# Designing a minibinder for a GyrI-like protein

The target is a GyrI-like small molecule binding domain protein from Pseudomonadota.

Target sequence: MELHTTAPVTVLRRSHRLSLDAVGTQAAQAYADLHAEAQARGLTVNGPPIFATRGLPQEAHTPFDLDFCLPVSGTDLSMLPALRCARRVYEGPLCDLFRHGYQPLLHAMAEAGLRASGDSREVYHVWHGPDAPNNRIEIQIGIVE

Starting binder: MSIPRRGWALAFLFIYLAAQELGFSKHEIEMITEIANDIDDGMSLEDAIRRHSPRLTEEEARRIRDLIKRYLGLD

Predicted starting complex, target first:
């Protein structure tokens, strides 16, 4: 676990209210659209995809807010704000993301007495599909100070 | 109906955060994490709870079951 304050990032974004069952399908469409928009506007993509969640749904079928963000160079664009967080990099297939990504991070946060803010992010540094053993995903859980 | 595999890590994060917000004890949250791992490995919710039942009161098991069902979309 590492404590960190992320820098603000200039992004193109697609904001959705989604239930958990829609995330994968909506992500693929959102990033296709985001890349097409960047190309059409002549913007340079300068960082990895970022999923940004805000708030906590009450159940699986209740929508929550999720932003699909694509970092780009440019001015007068949306900003993904700074986040004070506890973070961990996970490498592996998606099926182990909780056990070997989230769980060690949440455990370390509990041991340090840190309280989650309700905001979180996943940064997809390397992505080769859900079963790839070499994905690299950074988990960022916002903290209350 | 349960959510697809793509959403499970986020669902488990939400279960953990909800348990903290609702005032579940440290013991209950530890048990939730172990039960979540069993489910992630393919065990049914009921079998996972049964596996851990010696370490749970009936009320704890009920609260944990209800919370996990709510976030995984189980009936």
């Amino acid at each position: 676990m590492e404590l960190h304050t992320t820098a603000p990032v200039t992004v193109l974004r697609r904001s959705h209210r989604l239930s958990l069952d829609a995330v994968g399908t909506q992500a693929a469409q959102a990033y296709a659209d985001l890349h097409a928009e960047a190309q059409a506007r002549g913007l340079t993509v300068n960082g990895p995809p970022i999923f940004a969640t805000r708030g906590l749904p009450q159940e699986a079928h209740t929508p929550f807010d999720l932003d699909f963000c694509l970092p780009v160079s440019g001015t007068d664009l949306s900003m993904l704000p700074a986040l004070r967080c506890a973070r961990r990099v996970y490498e592996g297939p998606l099926c182990d993301l909780f056990r070997h990504g989230y769980q060690p991070l949440l455990h370390a946060m509990a041991e340090a007495g840190l309280r989650a803010s309700g905001d979180s992010r996943e940064v997809y540094h390397v992505w080769h599909g859900p079963d790839a053993p070499n994905n690299r995903i950074e988990i960022q859980i916002g903290i209350v100070e | 109906m349960s959510i697809p595999r793509r959403g499970w890590a986020l669902a488990f994060l939400f279960i953990y955060l909800a348990a903290q917000e609702l005032g579940f004890s440290k013991h209950e949250i530890e048990m939730i994490t172990e039960i979540a791992n069993d489910i992630d490995d393919g065990m049914s919710l009921e079998d996972a709870i049964r596996r851990h039942s010696p370490r749970l009161t009936e009320e704890e098991a009920r609260r944990i079951r209800d919370l996990i069902k709510r976030y995984l979309g189980l009936d």

All structures and effects described here come from computation, and none has been measured by experiment.

## Binder helices 1 and 4

Step 1 introduces R5Y+F14Y into helix 1 of the starting binder, our first baseline. For binding to the target, the pair is predicted to be detrimental. Binder R5 lies against target C95 and hydrogen-bonds to its backbone, whereas Y5 only grazes the surface. Binder F14 nestles among target L20, L56, P57 and F64, but Y14 keeps only P57. A hydroxyl may be unwelcome in such a nonpolar site, though either substitution could be responsible. Neither is kept.

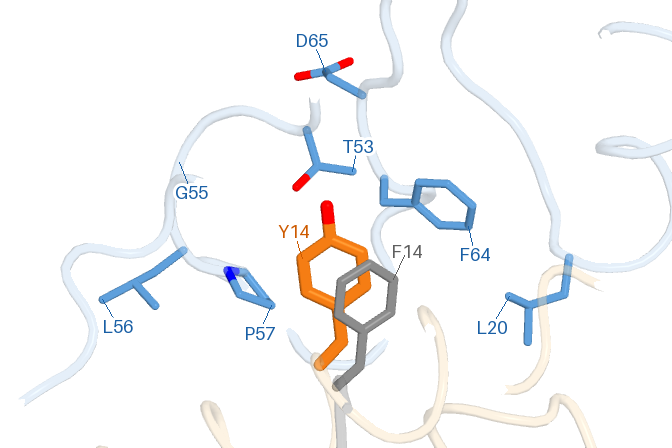
F14Y near target L20, L56, P57 and F64, with the old side chain gray, the new one orange and the target's residues blue. The close-ups each come from a single predicted structure, whose polar contacts are dashed; only those that persist from model to model count as bonds in the text.

In step 2, R6Q+Q20I+R70K+Y71D is predicted to impair binding, so the baseline stands. In binder helix 1, Q6 still touches target F51 and L94 but lacks the arginine's hydrogen bond to Y124, while position 20 has no lasting contact either way. In helix 4, R70 and Y71 originally hold target loop residues P57 to A60 through packing and backbone hydrogen bonds. K70 and D71 lose those bonds and sit toward target A60 and H61. Releasing this loop is a plausible cost.

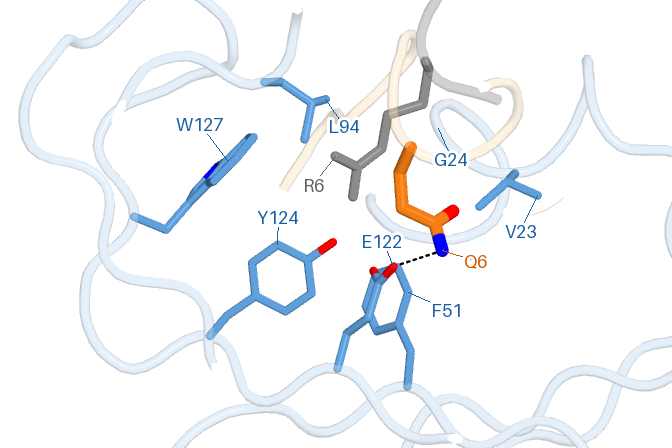
R6Q beside target F51, L94 and Y124.

## Binder helices 1 and 2

Once A9L+N37D is introduced in step 3, the modelled interaction weakens. Binder A9, in helix 1, fits against target L97, F98 and Y102. The larger leucine reaches L94 but loses Y102, which suggests limited room. In binder helix 2, D37 trades a hydrogen bond with target Q103 for a salt bridge with R99, and binder R6 gains another with target E122. New salt bridges do not guarantee a net gain, and the pair is dropped.

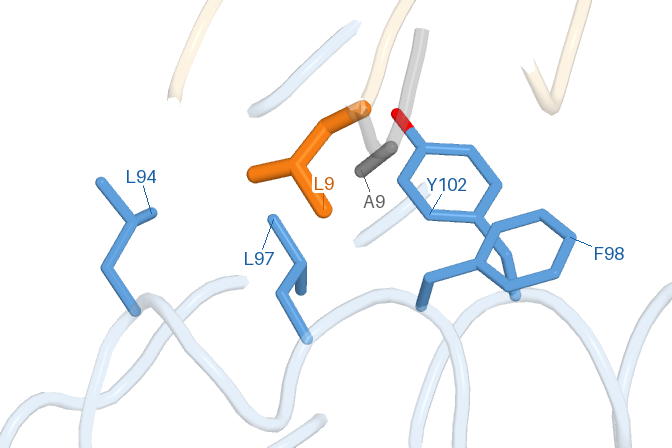
A9L among target L94, L97, F98 and Y102.

Step 4, R5F+L10M in helix 1, leaves the binder's predicted hold looser than the baseline's. Phenylalanine cannot make the side-chain hydrogen bonds of arginine, and methionine puts a more flexible chain where binder L10 rests on target strand residues T53 and F64. The variant cannot be placed reliably on the target, so its new contacts are unknown. It is set aside.

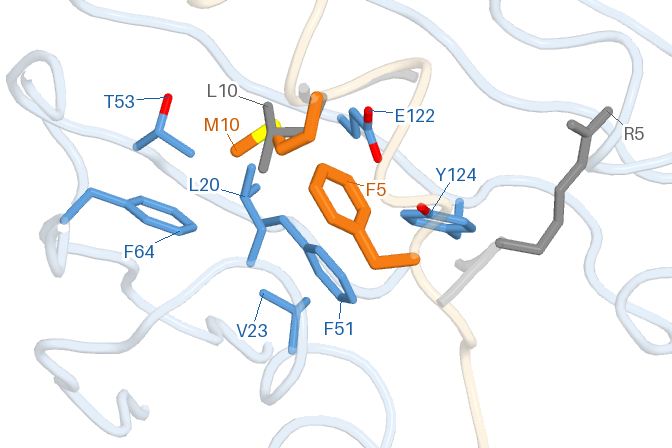
L10M and R5F, with target residues including F51, T53 and F64.

In step 5, R5E+F14Y+A18L+T33H is also computed to be detrimental and is not retained. It reverses the charge beside target C95 and again adds a hydroxyl to binder F14. It also enlarges binder A18, which brushes target L56, and T33, which meets target Q103 from helix 2. The binding geometry is too uncertain to show which change matters.

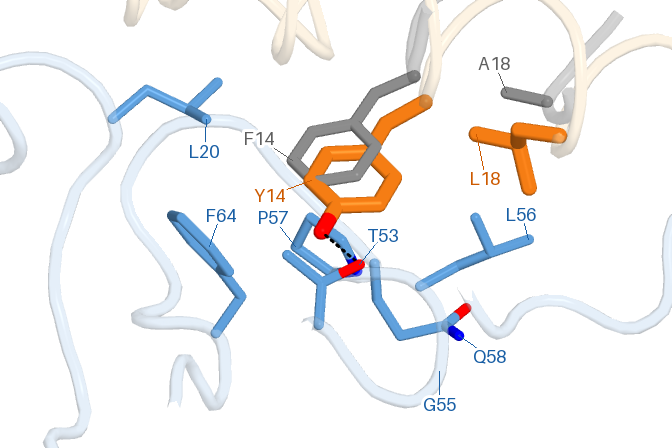
F14Y and A18L near target L20, L56, P57 and F64.

Step 6 brings F14Q+A36R, which is predicted to impair binding severely. Binder F14 occupies the nonpolar site around target L56 and F64, and A36, in helix 2, lies against target F98. A polar amide and a long charged chain probably suit these surfaces poorly, but there is no dependable model of the complex to confirm it. The baseline is unchanged.

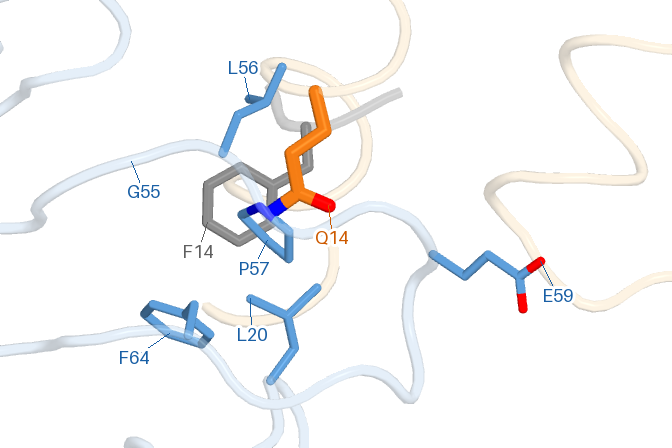
F14Q near target L20, L56, P57 and F64.

With R6E+A36L in step 7, the predicted interaction strengthens, and this variant becomes the baseline. Binder E6 still touches target G24 and L94 but gives up the arginine's contacts with F51 and Y124, so the hydrogen bond to Y124 appears dispensable. Binder L36 meets target F98, as the alanine did, and may cover its ring more fully. That is a reasonable source of the gain, although the two substitutions are not tested separately.

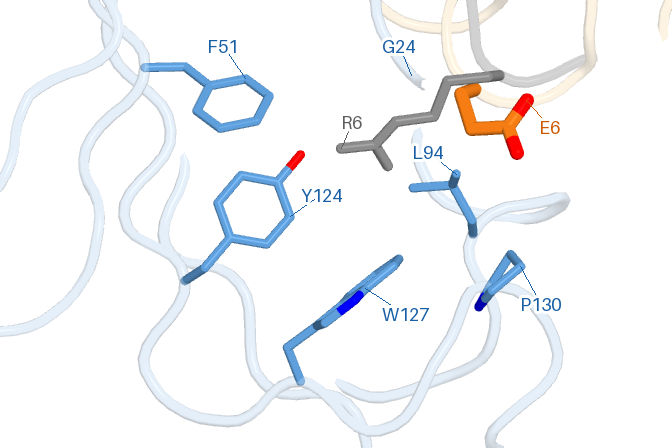
R6E near target G24, F51, L94 and Y124.

## The central face of helix 1

Step 8, L10W+Y71I, leaves the modelled hold much looser. Binder L10 touches the target only lightly in this baseline. W10 reaches target V23, F51, L66 and E122 and hydrogen-bonds to Y102 and E122. In binder helix 4, replacing Y71 with isoleucine exchanges contact with target P57 for Q58. The added contacts do not explain the loss, though a bulky indole might strain the fit or the loop might need the tyrosine. Both substitutions are discarded.

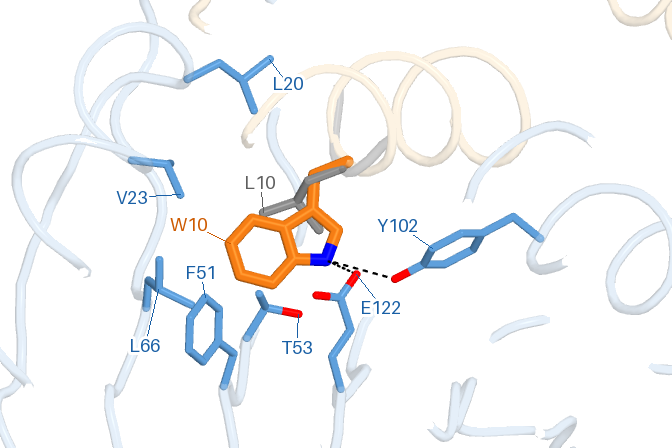
L10W among target V23, F51, L66, Y102 and E122.

In step 9, G7F+A11I+L13K+P54S is predicted to be strongly beneficial, and all four substitutions enter the baseline. Binder G7 and A11 only skim target L20. Now F7 lies against target V23 and L66, and I11 against L20, filling out the nonpolar face of helix 1. Removing glycine may also steady that helix.

Binder K13 keeps the leucine's contact with target Y102 and adds a hydrogen bond to S120: a lysine can pack with its hydrocarbon stem while bonding through its tip. Binder L17 takes over the contact with target L106, and loop position 54 stays off the interface. Binder I3, P4 and E6 lose contacts with target L20, D21 and G24, respectively. The gain belongs to the group as a whole.

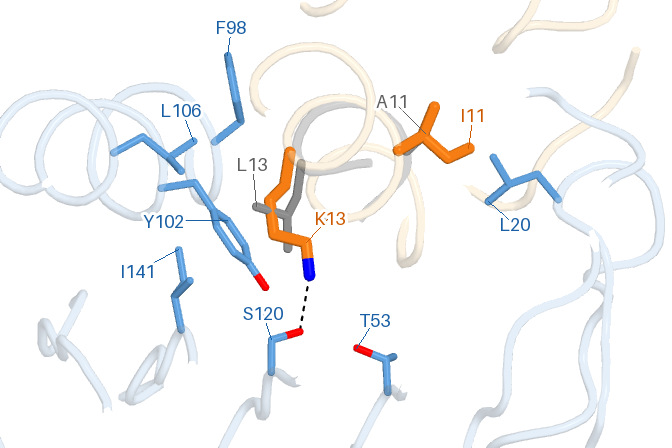
L13K and A11I, with target L20, Y102, L106 and S120.

When introduced in step 10, F12L+Y16L is expected to impair binding greatly. In the baseline, these helix 1 rings rest on the target's helical surface, F12 on F98 and Y16 on L106. The variant docks differently, with binder L12 against target L20 and A60, and L16 against L20 and D21. The broad rings may help set the binder's orientation in a way that leucines cannot. The baseline keeps them.

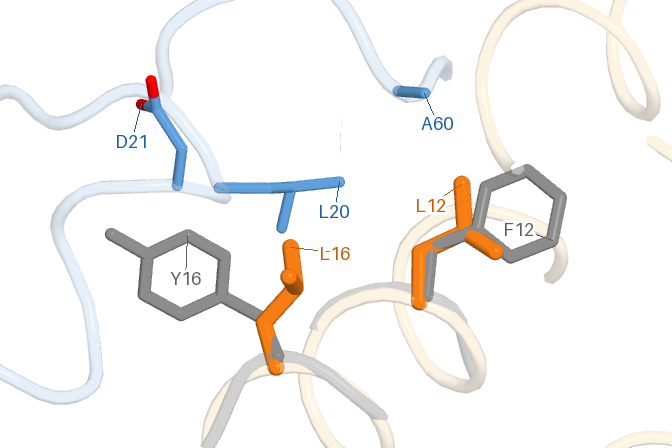
Y16L and F12L near target L20, D21 and A60, with the old binder laid onto the new pose.

Once step 11 reverts two earlier substitutions with F7G+L36A, the computed interaction weakens sharply. Binder G7 no longer packs against target V23 and L66, and A36 hardly reaches F98. The binder shifts, loosening its contacts with target L20, Q58 and A60, although its E6 and K13 pick up target L94 and T53. This supports the value of F7 and L36 together, without ranking them. Both stay in the baseline.

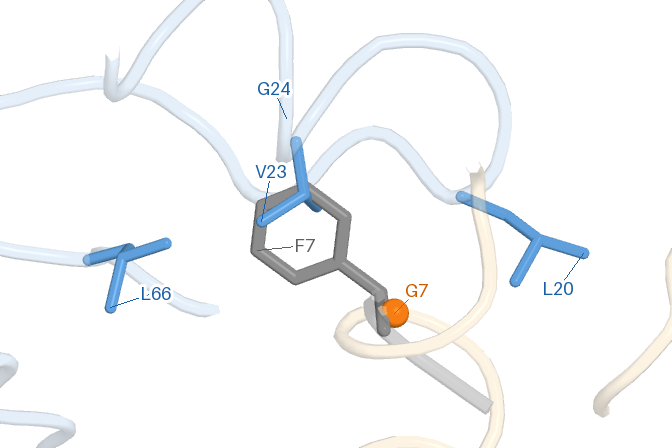
F7G beside target L20, V23, G24 and L66.

## The binder's N-terminal loop and the start of helix 1

Step 12, M1Y+S2G, leaves the predicted hold looser and is not adopted. Neither position in the binder's N-terminal loop has a lasting contact with the target, before or after. The contacts therefore offer no explanation.

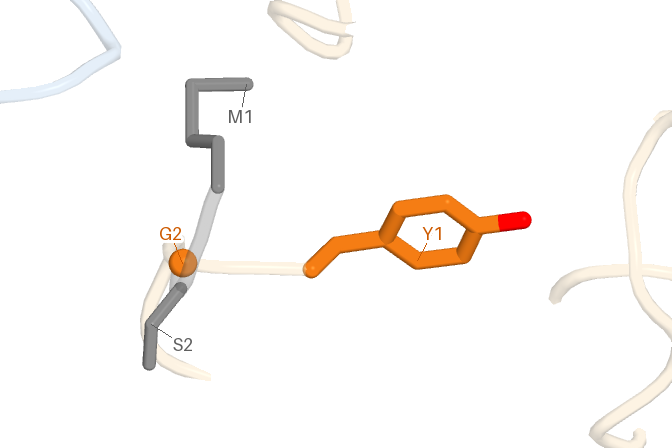
M1Y and S2G, with the old binder laid onto the new pose and no target residue close enough to be drawn.

In step 13, P4F+R5W+F7I+D41E is computed to be highly detrimental. The binder shifts: position 4 moves from target G24 to P130, position 5 from C95 to F51, and M1 reaches target P49 and W127. Binder I7 touches target L20 and V23 but misses L66, while E41, in helix 2, preserves the salt bridge with R99. The new aromatic groups may draw the start of helix 1 out of a better arrangement. Nothing is carried forward.

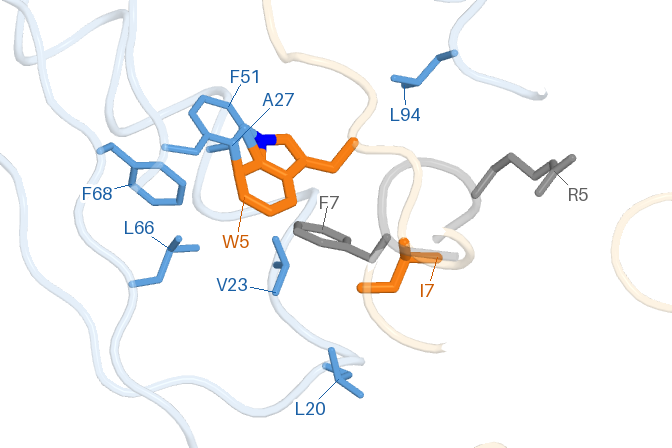
R5W and F7I near target L20, V23, F51 and L66, with the old binder laid onto the new pose.

Step 14, M1V+A9V, is predicted to impair binding and is likewise dropped. Binder position 1 remains off the interface. V9 keeps target L97 and Y102 but loses F98, while binder R5 gains contact with target L94 and K13 a hydrogen bond to T53. As in step 3, a larger residue at position 9 loses a neighbor that alanine reaches, again suggesting a tight space.

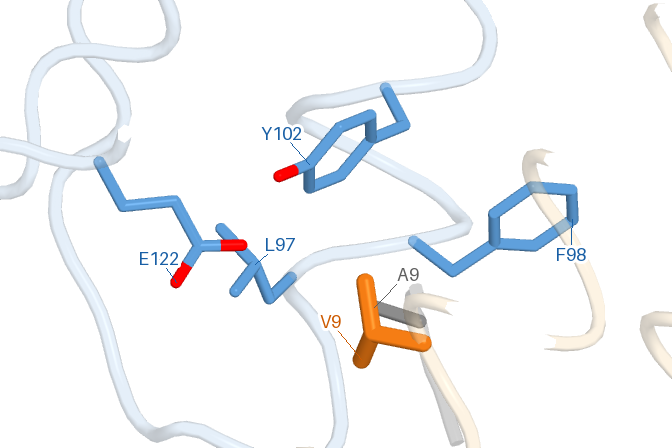
A9V among target L97, F98 and Y102.

With P4K+R5K in step 15, the modelled interaction weakens, so the baseline stands. Binder P4 sits against target G24 and R5 against C95, whereas the lysines only brush V23 and C95. Charge is preserved at position 5, so the loss may reflect arginine's flat guanidinium group, proline's rigidity, or both.

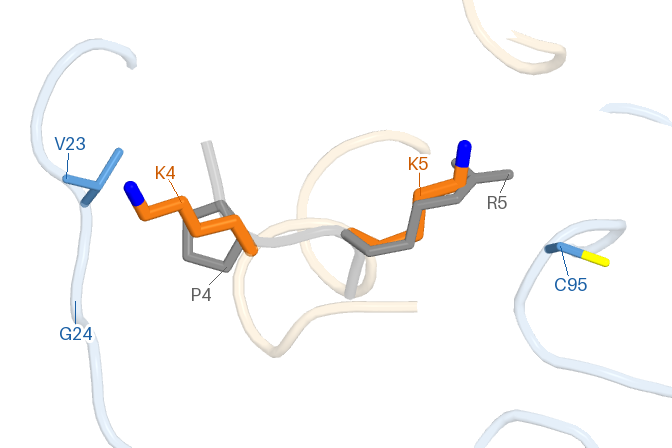
P4K and R5K near target V23, G24 and C95.

## Helix 1 packing and the helix 4 edge

Step 16, L10A+L17A, leaves the predicted hold far looser. Binder L10 rests on target T53 and F64, and L17 on L106 and A116. Shortening both probably hollows out the nonpolar face of helix 1, although the variant has no trustworthy placement from which to read contacts. The leucines are retained.

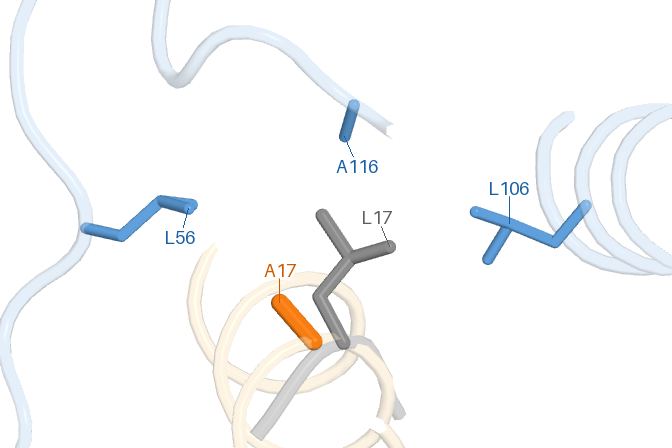
L17A near target L56, L106 and A116, with the variant laid onto the earlier design's pose.

In step 17, F12W+R70E is predicted to be roughly neutral for binding, and the baseline is kept. Binder W12 lies on target F98 as the phenylalanine does. In helix 4, E70 touches target A60 but loses the arginine's contact with E59 and the backbone hydrogen bond to A60. Elsewhere, binder F7, L17 and N37 gain target F68, L56 and F98, while F7, L10 and F14 lose V23, F64 and L20. These exchanges may cancel out.

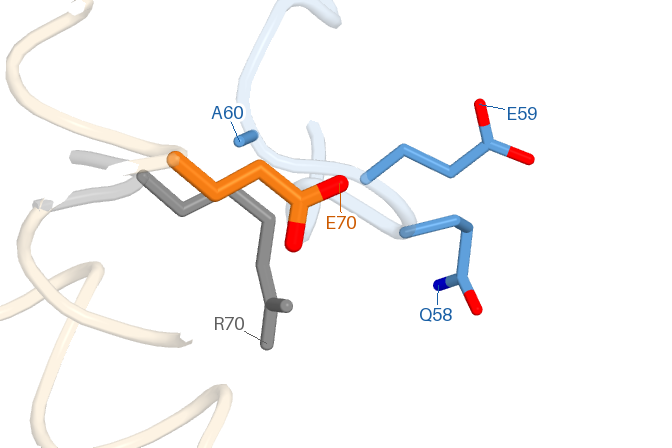
R70E beside target Q58, E59 and A60.

In step 18, A9P+L10E is expected to impair binding heavily and is rejected. Binder P9 keeps target L97 and F98 but loses Y102, and proline tends to disrupt a helix. Binder E10 gives up the packing on target T53 and F64 and brings a negative charge close to target E122, where repulsion is likely. Binder R5 and L17 also lose target C95 and A116. New contacts from binder L17 to target L56 and from D40 to R99 apparently do not compensate.

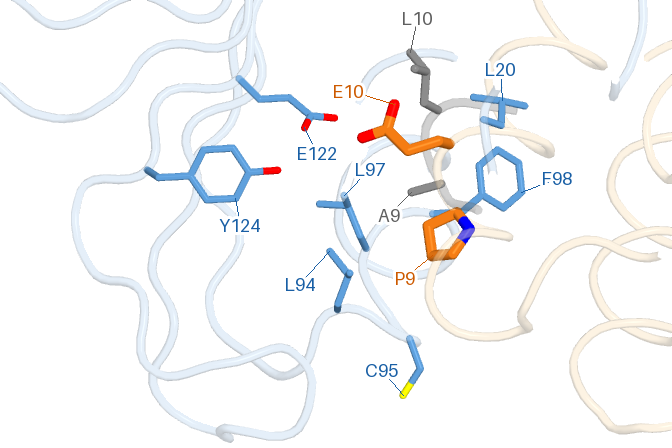
A9P and L10E near target L97, F98 and E122.

## What this target wants from a binder

The best design comes from step 9 and carries R6E+G7F+A11I+L13K+A36L+P54S. It is predicted to bind far better than the starting binder, and its interface is modelled with confidence.

Final binder: MSIPREFWALIFKFIYLAAQELGFSKHEIEMITEILNDIDDGMSLEDAIRRHSSRLTEEEARRIRDLIKRYLGLD

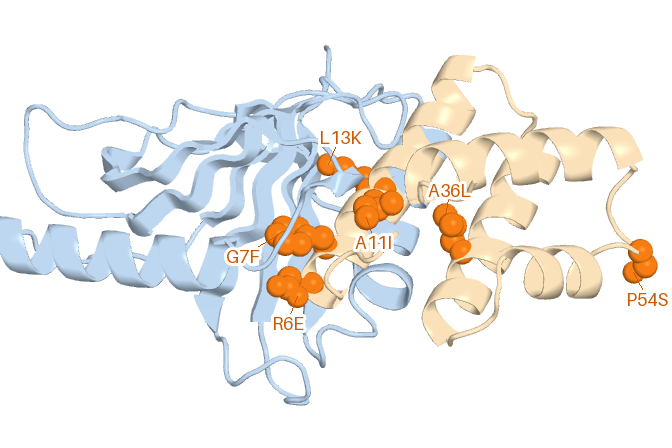
The whole final complex, with the target pale blue, the binder pale orange and the side chains that differ from the start as orange spheres.

Because every step combines substitutions, preferences at single positions are inferences. The predictions favor a well-filled nonpolar face on binder helix 1: F7 against target V23 and L66, L10 against T53 and F64, I11 against L20, F14 among L20, L56, P57 and F64, and L17 against L106 and A116. Along the target's helical surface, they favor a small alanine at binder position 9, aromatic rings at 12 and 16, and leucine at 36 beside target F98.

Polar contacts complete the modelled interface. Binder K13 hydrogen-bonds to target S120 and N37 to R99 and Q103, while binder K26 and D41 form salt bridges with target E111 and R99. Binder R5 rests on target C95, and R70 and Y71 hold the target's P57 to A60 loop, with position 70 appearing the more tolerant of the two.

The predictions argue against replacing binder R5 or Y71, enlarging A9, adding polarity at position 14, or putting tryptophan or a negative charge at position 10. Above all, they argue against trimming the large nonpolar side chains that meet the target.